The target is a STAS domain-containing protein from a Verrucomicrobiota bacterium.

Target sequence: MTADPMFEVRSDTVRNLVRIRYLGHVTAAGMKACRAQVETQLPAMRAGFTVLTDLSGLESMDLDCVGHLTRIMDLSRAKGIGTVVRVIPDPSKDIGFKILSIIHYRRGVKIVTCDTLAAAERALKAPAR

Starting minibinder sequence: QKISWEEFFLRIIDDLEKRIKKKNVDLDVEDIQELIELFRQFLKYFKGKVKGHDDDDREREQVITILTKATIIMKKLQKVLKEKQKRQ

In silico complex, binder last:
């Protein structure tokens, strides 16, 4: 039996989708490892891919996580991310992620924020406009 | 070191200020307008929180610090926006 992971990264090449989930306290080393896993999975994605980031289980992080988080965003932008879906139950906490999204994704990336994973799953099934 | 959500936001604000000072942010008019609107929403939200924290001096001081820094950044963004709009 192992401790619960601080993060999970899954890719779905059929749906052109990367799923990231954070759980509990994410250390700087944990966020760096998450970044490394994203780096290994991005080559399988096609331009226009979606990243779903589930923040509902994130309780806290180390200060040095911020640099790794923004690097994940920059790598995704370089690969041609088309849509970001974030799950964050407290909308006041999304303001910071919205700011980072403008700086690192710029215009041209669709941003969808949901308060539950179920809502995010519904958004992934909705036709693009 | 473990940080609160408020400290996370403060780090983002500080990073944005540094980018503006170094002119290391390539943002168009629409991006700047969206940032300004986000900061307006943020200021409104946290002004309400100051009213709710009358009993906790430390938490109140943290929120006041956030409001001060957000106001400064919003004013800097408004100045940048005005300058870019003159060139349109």
């Amino acid at each position: 039996m192992t401790a619960d992971p601080m993060f999970e990264v899954r890719s779905d090449t059929v749906r052109n989708l990367v799923r990231i989930r954070y759980l509990g306290h994410v250390t700087a080393a944990g966020m760096k490892a998450c970044r490394a896993q994203v780096e290994t999975q991005l080559p399988a994605m096609r331009a226009g891919f979606t990243v779903l980031t589930d923040l509902s289980g994130l309780e806290s992080m180390d200060l040095d996580c911020v640099g790794h988080l923004t690097r994940i965003m920059d790598l995704s932008r370089a690969k041609g991310i088309g849509t970001v879906v974030r799950v964050i139950p407290d909308p006041s906490k999304d303001i910071g992620f919205k700011i980072l999204s403008i700086i690192h994704y710029r215009r041209g990336v669709k941003i969808v924020t949901c308060d539950t994973l179920a809502a995010a799953e519904r958004a992934l099934k909705a036709p693009a406009r | 070191q473990k940080i609160s959500w408020e400290e996370f936001f403060l780090r983002i604000i500080d990073d944005l200020e540094k980018r503006i000072k170094k002119k290391n942010v390539d943002l168009d008019v629409e991006d700047i307008q969206e940032l300004i609107e986000l900061f307006r929403q943020f200021l409104k939200y946290f002004k309400g929180k100051v009213k709710g924290h009358d009993d906790d001096d430390r938490e109140r001081e943290q929120v006041i610090t956030i409001l001060t820094k957000a106001t400064i950044i919003m004013k800097k963004l408004q100045k940048v926006l005005k300058e870019k709009q003159k060139r349109q």

Nothing was tested in the laboratory: all structures and all effects on binding are computed predictions.

## Design 1: Trp5

The binder bearing tyrosine in place of Trp5 is predicted to perform like the starting design, which remains the current lead. The tryptophan, in a loop before the binder's first helix, lies against the target's Leu58, Lys93 and Phe97, whereas tyrosine reaches only Lys93. New contacts from the binder's Phe8 to the target's Gly96 and Leu100 may offset the loss.

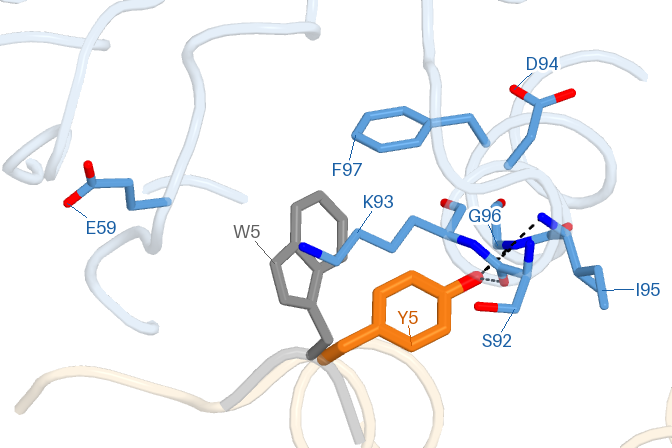
Tyrosine in place of Trp5 near the target's Lys93 and Phe97, with the old side chain gray, the new one orange and target residues blue. The close-ups each come from a single predicted structure, whose polar contacts are dashed; the description keeps to bonds found in a majority of the models.

## Design 2: Ile3 and Arg11

With valine in place of Ile3 and glycine in place of Arg11, the modelled interaction is essentially unaffected, and neither swap is kept. Position 3 gives up a backbone hydrogen bond to the target's Met61 and its contacts with Met61, Asp62 and Leu63. Glycine only grazes the target's Leu63 and Val66, where arginine rested. The binder's Asp15 and Arg19 gain hydrogen bonds to the target's His104, possibly compensating.

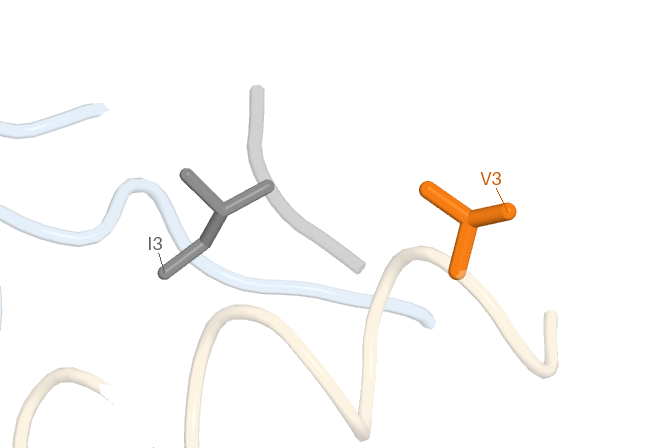
Valine in place of Ile3, with the old binder overlaid on the new pose and no target residue near enough to draw.

## Design 3: Ile12

Incorporating valine in place of Ile12 is expected to boost affinity, and this design becomes the current lead. Both side chains, in the first helix, meet the target's Gly96, Ile99 and Leu100, so the local contacts do not explain the gain. The smaller valine may let the helix settle more comfortably against this nonpolar patch.

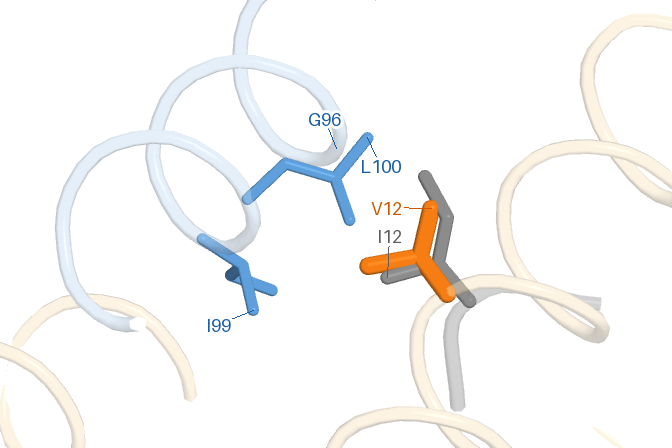
Valine in place of Ile12 beside the target's Gly96, Ile99 and Leu100.

## Design 4: Gln1

Aspartate in place of Gln1 yields a looser predicted binder than the current lead and is dropped. The terminal residue keeps its backbone hydrogen bond to the target's Leu63, and no contact is lost. One possible cause is repulsion between the new carboxylate and the target's nearby Asp62.

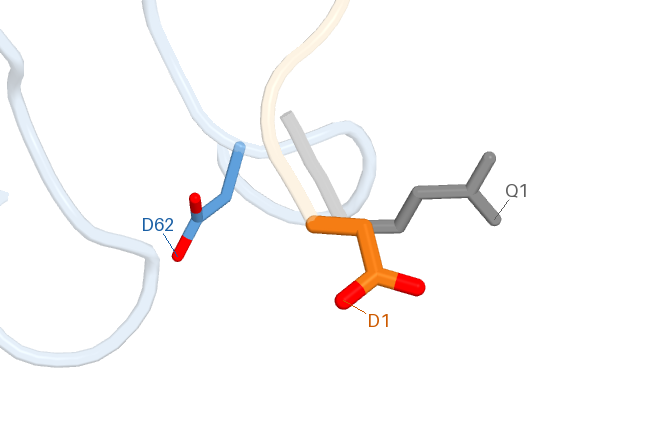
Aspartate in place of Gln1 near the target's Asp62.

## Design 5: Asp15 and Leu38

For valine in place of Asp15 together with asparagine in place of Leu38, the computed verdict is inconsequential, and the lead stands. Position 15 makes only glancing contact with the target before and after. In the second helix, asparagine preserves leucine's contact with the target's Lys98 and adds a hydrogen bond to it, while the binder's Asp28 loses a salt bridge to the target's Arg107. A compact polar residue appears tolerable at 38, at least in this pairing.

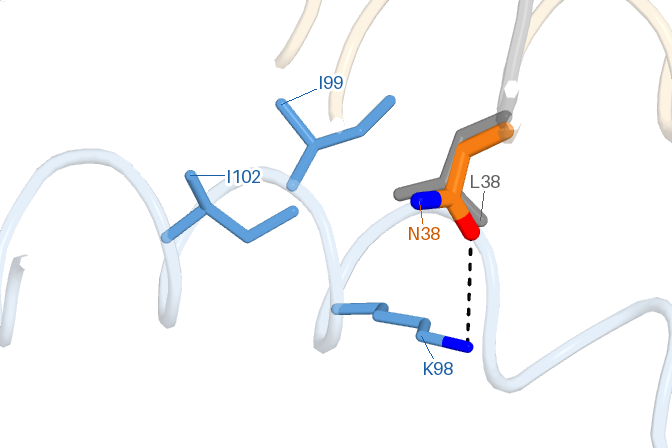
Asparagine in place of Leu38 beside the target's Lys98, Ile99 and Ile102.

## Design 6: Phe8

The binder bearing tyrosine in place of Phe8 is predicted to underperform the current lead by a wide margin and is set aside. The ring still sits among the target's Val66, Gly96, Phe97 and Leu100, and its hydroxyl can hydrogen-bond to the Phe97 backbone. That bond probably does not repay the cost of fitting a polar group into a snug hydrophobic site. The binder's Gln1 also loses its backbone hydrogen bond to the target's Leu63.

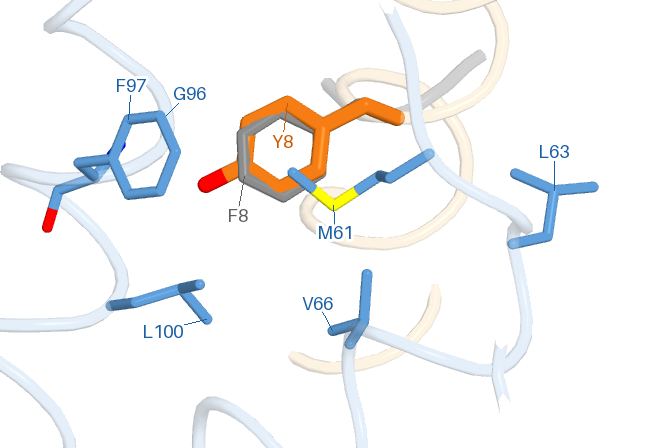
Tyrosine in place of Phe8 among the target's Val66, Gly96, Phe97 and Leu100.

## Design 7: Phe9 and Asp28

With glutamine in place of Phe9 and tyrosine in place of Asp28, the predicted interaction is about the same, so the lead is unchanged. Phenylalanine only brushes the target, whereas glutamine contacts its Lys93 and Ile95 and hydrogen-bonds to the backbone of Ile95 and Gly96. In the binder's loop, tyrosine stays against the target's Arg107 but cannot make aspartate's salt bridge. Gain and loss may cancel.

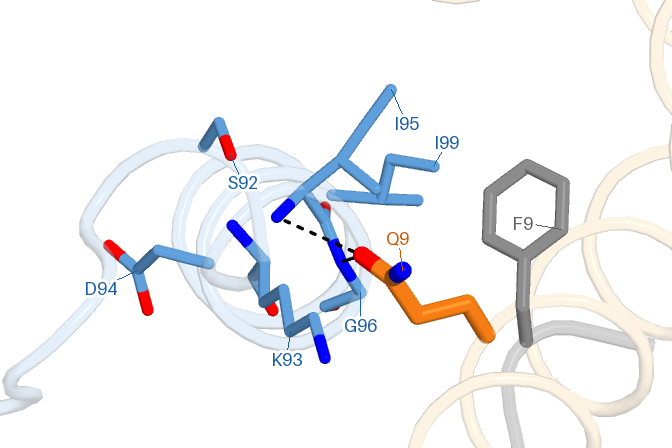
Glutamine in place of Phe9 near the target's Lys93, Ile95 and Gly96.

## Design 8: Trp5

Incorporating aspartate in place of Trp5 is expected to reduce affinity, and the swap is discarded. Like tyrosine earlier, aspartate retains the target's Lys93 and loses Leu58 and Phe97. This time, however, the binder's Phe8 also loses contact with the target's Leu100. The comparison suggests that an aromatic ring shelters this nonpolar area in a way a small charged group cannot.

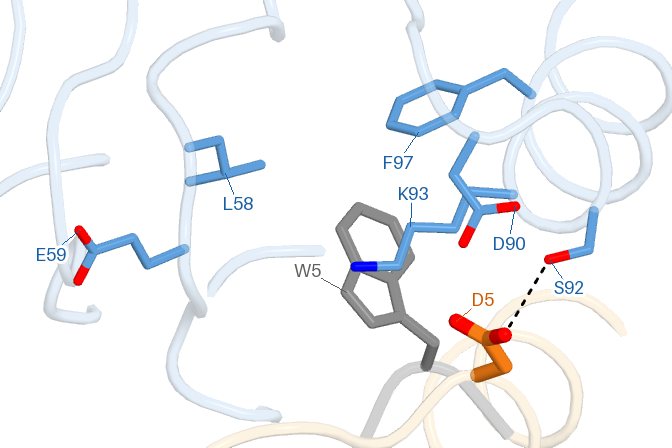
Aspartate in place of Trp5 near the target's Leu58, Lys93 and Phe97.

## Design 9: Leu38

Tryptophan in place of Leu38 yields a much looser predicted binder and is not carried forward. The indole touches the target's Lys98, as leucine does, while the binder's Arg19 and Leu27 both lose the target's Ile103. Its bulk may push neighbouring parts of the interface out of position.

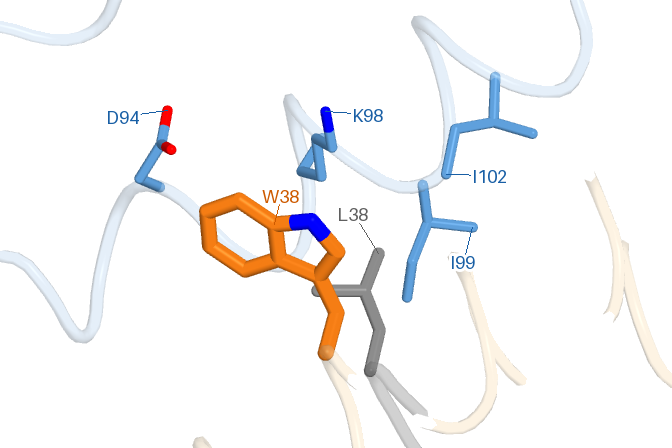
Tryptophan in place of Leu38 beside the target's Lys98, Ile99 and Ile102.

## Design 10: Leu38

For tyrosine in place of Leu38, the computed verdict is detrimental, though less so than for tryptophan, and leucine stays. Tyrosine reaches the target's Ile95 and Ile99 as well as Lys98, but the binder's Leu27, Asp28 and Asp31 lose the target's Ile103, Arg107 and Ile102, respectively. Since asparagine is tolerated and both aromatics are not, size seems to matter more here than hydrophobicity.

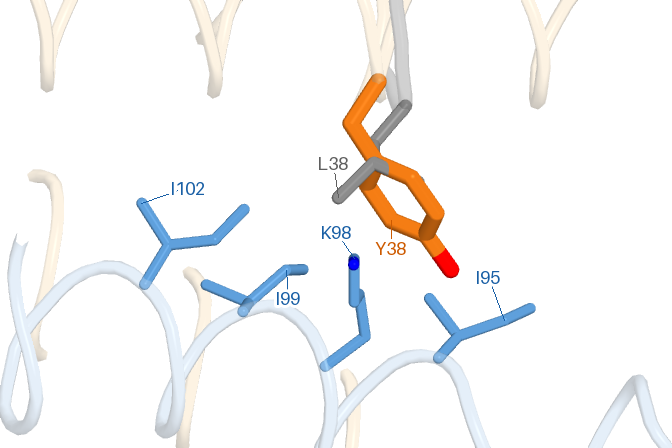
Tyrosine in place of Leu38 beside the target's Ile95, Lys98 and Ile99.

## Design 11: Leu27

The binder bearing serine in place of Leu27 is predicted to underperform the current lead, which is retained. Leucine extends from the loop before the binder's second helix to the target's Ile103, whereas serine has no lasting contact with the target. The short polar side chain probably leaves that isoleucine less well covered.

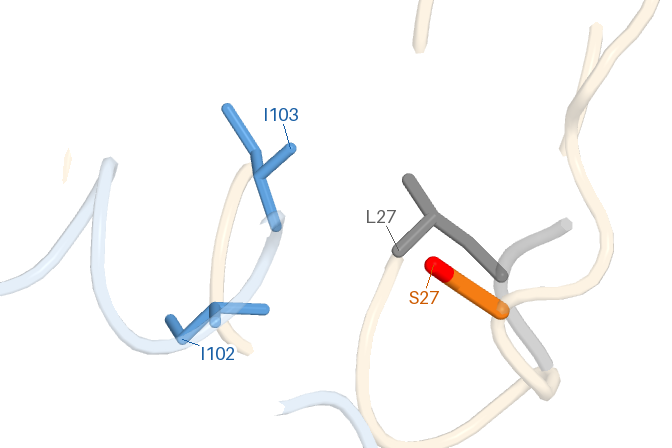
Serine in place of Leu27 near the target's Ile102 and Ile103.

## Design 12: Asp31

With glutamate in place of Asp31, the modelled interaction benefits, and this design becomes the current lead. Aspartate, early in the second helix, touches the target's Ile102 and Arg107. Glutamate keeps both and adds a salt bridge to Arg106 and a hydrogen bond to the Arg107 backbone. The extra methylene likely brings the same charge within reach of this basic loop.

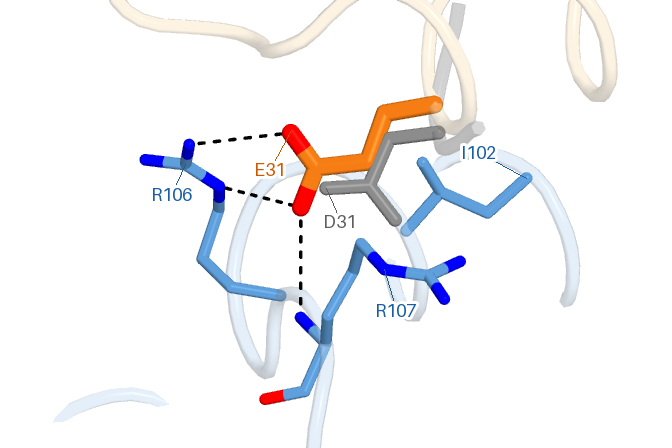
Glutamate in place of Asp31 beside the target's Ile102, Arg106 and Arg107.

## Design 13: Leu35

Incorporating tryptophan in place of Leu35 is expected to reduce affinity sharply, and the swap is dropped. Leucine fits against the target's Ile99 and Ile102. The variant cannot be placed reliably on the target, so its contacts are unknown. A plausible reading is that the indole is too large for the space between the helices.

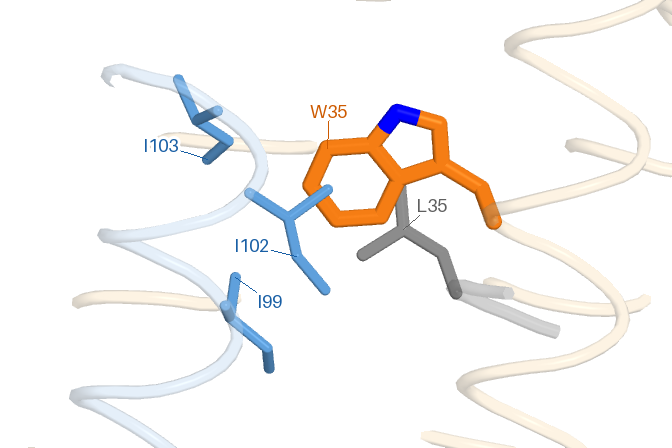
Tryptophan in place of Leu35 with the target's Ile99, Ile102 and Ile103.

## Design 14: Phe39

Valine in place of Phe39 yields a predicted binder equivalent to the current lead and is not adopted. The shorter side chain no longer reaches the target's Ile99, but the binder's Leu16 now does. The ring may be dispensable because other residues cover the same isoleucine.

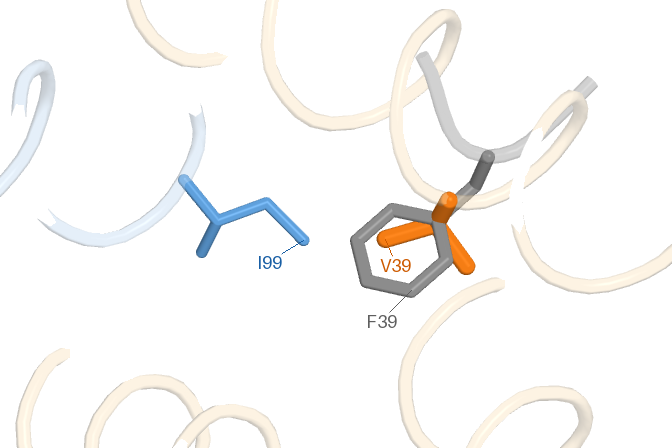
Valine in place of Phe39 near the target's Ile99.

## Design 15: Arg11 and Phe42

For glycine in place of Arg11 together with leucine in place of Phe42, the computed verdict is beneficial, and both swaps enter the current lead. Leucine keeps phenylalanine's contact with the target's Ile95. Glycine gives up arginine's hydrogen bond to the target's Leu63 backbone and only skims Leu63 and Val66. The binder's Glu7 takes over the bond to that backbone, despite approaching the like-charged Asp62 of the target. Glycine at 11 also appears in the neutral design 2, but neither swap is tested alone, so the gain belongs to the pair.

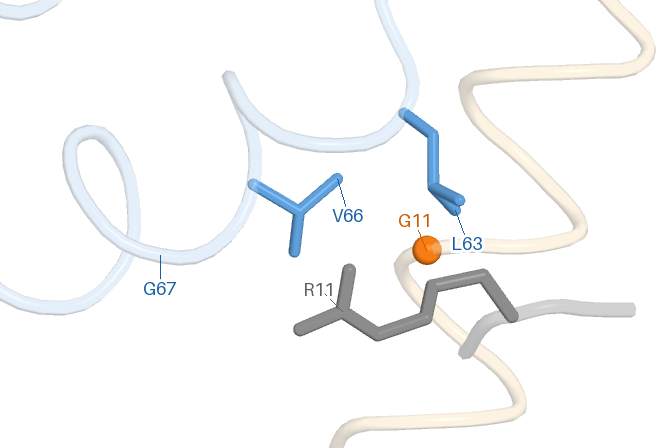
Glycine in place of Arg11 near the target's Leu63, Val66 and Gly67.

## Design 16: Glu7 and Glu37

The binder bearing lysine in place of Glu7 and aspartate in place of Glu37 is predicted to match the current lead, and neither swap is kept. Lysine removes the like-charge pairing with the target's Asp62 but forfeits the contact and hydrogen bond with Leu63, perhaps an even trade. Neither acid at position 37 engages the target consistently.

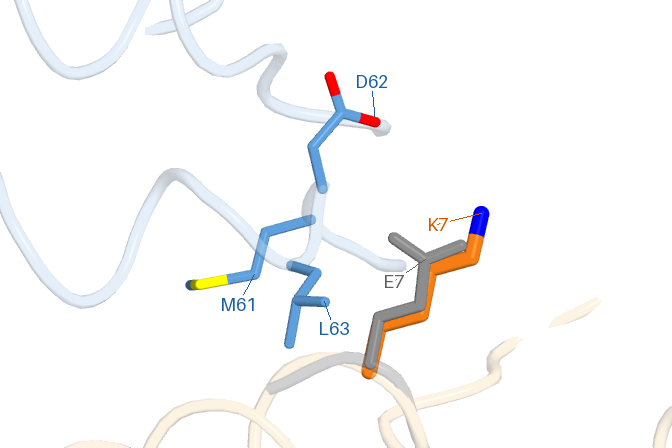
Lysine in place of Glu7 beside the target's Met61, Asp62 and Leu63.

## Design 17: Glu34

With arginine in place of Glu34, the modelled interaction is essentially unaffected, and the lead stands. Arginine rests against the target's Ile102, which glutamate only brushes. Neither forms a salt bridge with the target, which may explain why reversing the charge matters so little.

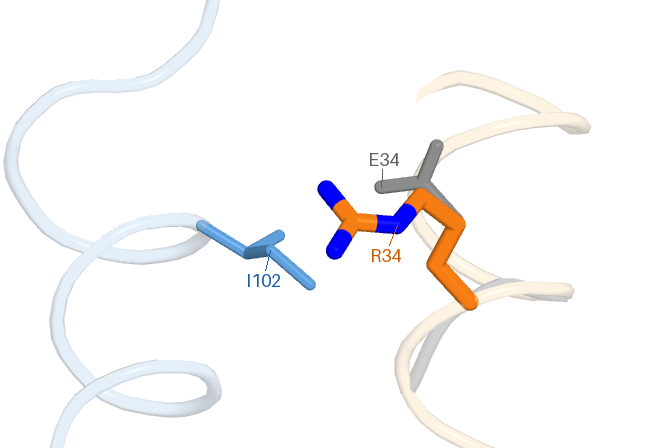
Arginine in place of Glu34 beside the target's Ile102.

## What the predictions favor

The best design overall is design 15, which carries glycine at 11, valine at 12, glutamate at 31 and leucine at 42. It is predicted to bind far better than the starting design, with a confidently modelled interface.

Final sequence: QKISWEEFFLGVIDDLEKRIKKKNVDLDVEEIQELIELFRQLLKYFKGKVKGHDDDDREREQVITILTKATIIMKKLQKVLKEKQKRQ

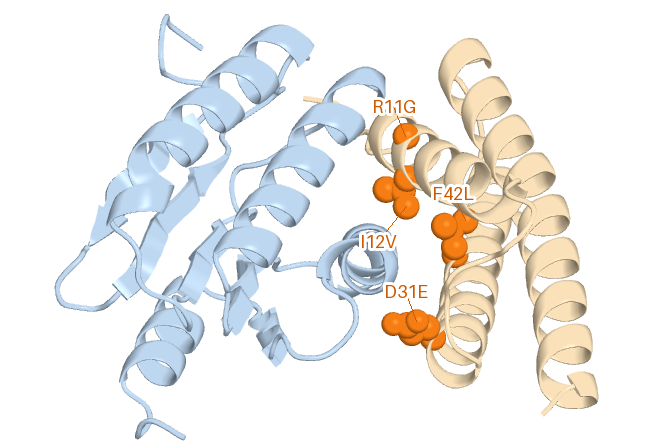
The final complex, with the target pale blue, the binder pale orange and side chains that differ from the start as orange spheres.

The predictions favor closely fitted nonpolar side chains along the target's helix from Ile95 to Ile103. On the binder, that means phenylalanine at 8, valine at 12 and leucine at 35 and 38, supported by an aromatic residue at 5 and a hydrophobic one at 27. At the target's Arg106 and Arg107 they favor acidic partners, notably the longer glutamate at binder position 31. Glycine at 11 and leucine at 42 are favored as a pair, while positions 34 and 39 appear more permissive.

The changes predicted to cost most are tryptophan at 35 or 38 and a hydroxyl on the ring at 8. Tyrosine at 38, aspartate at 1 or 5 and serine at 27 are also best avoided.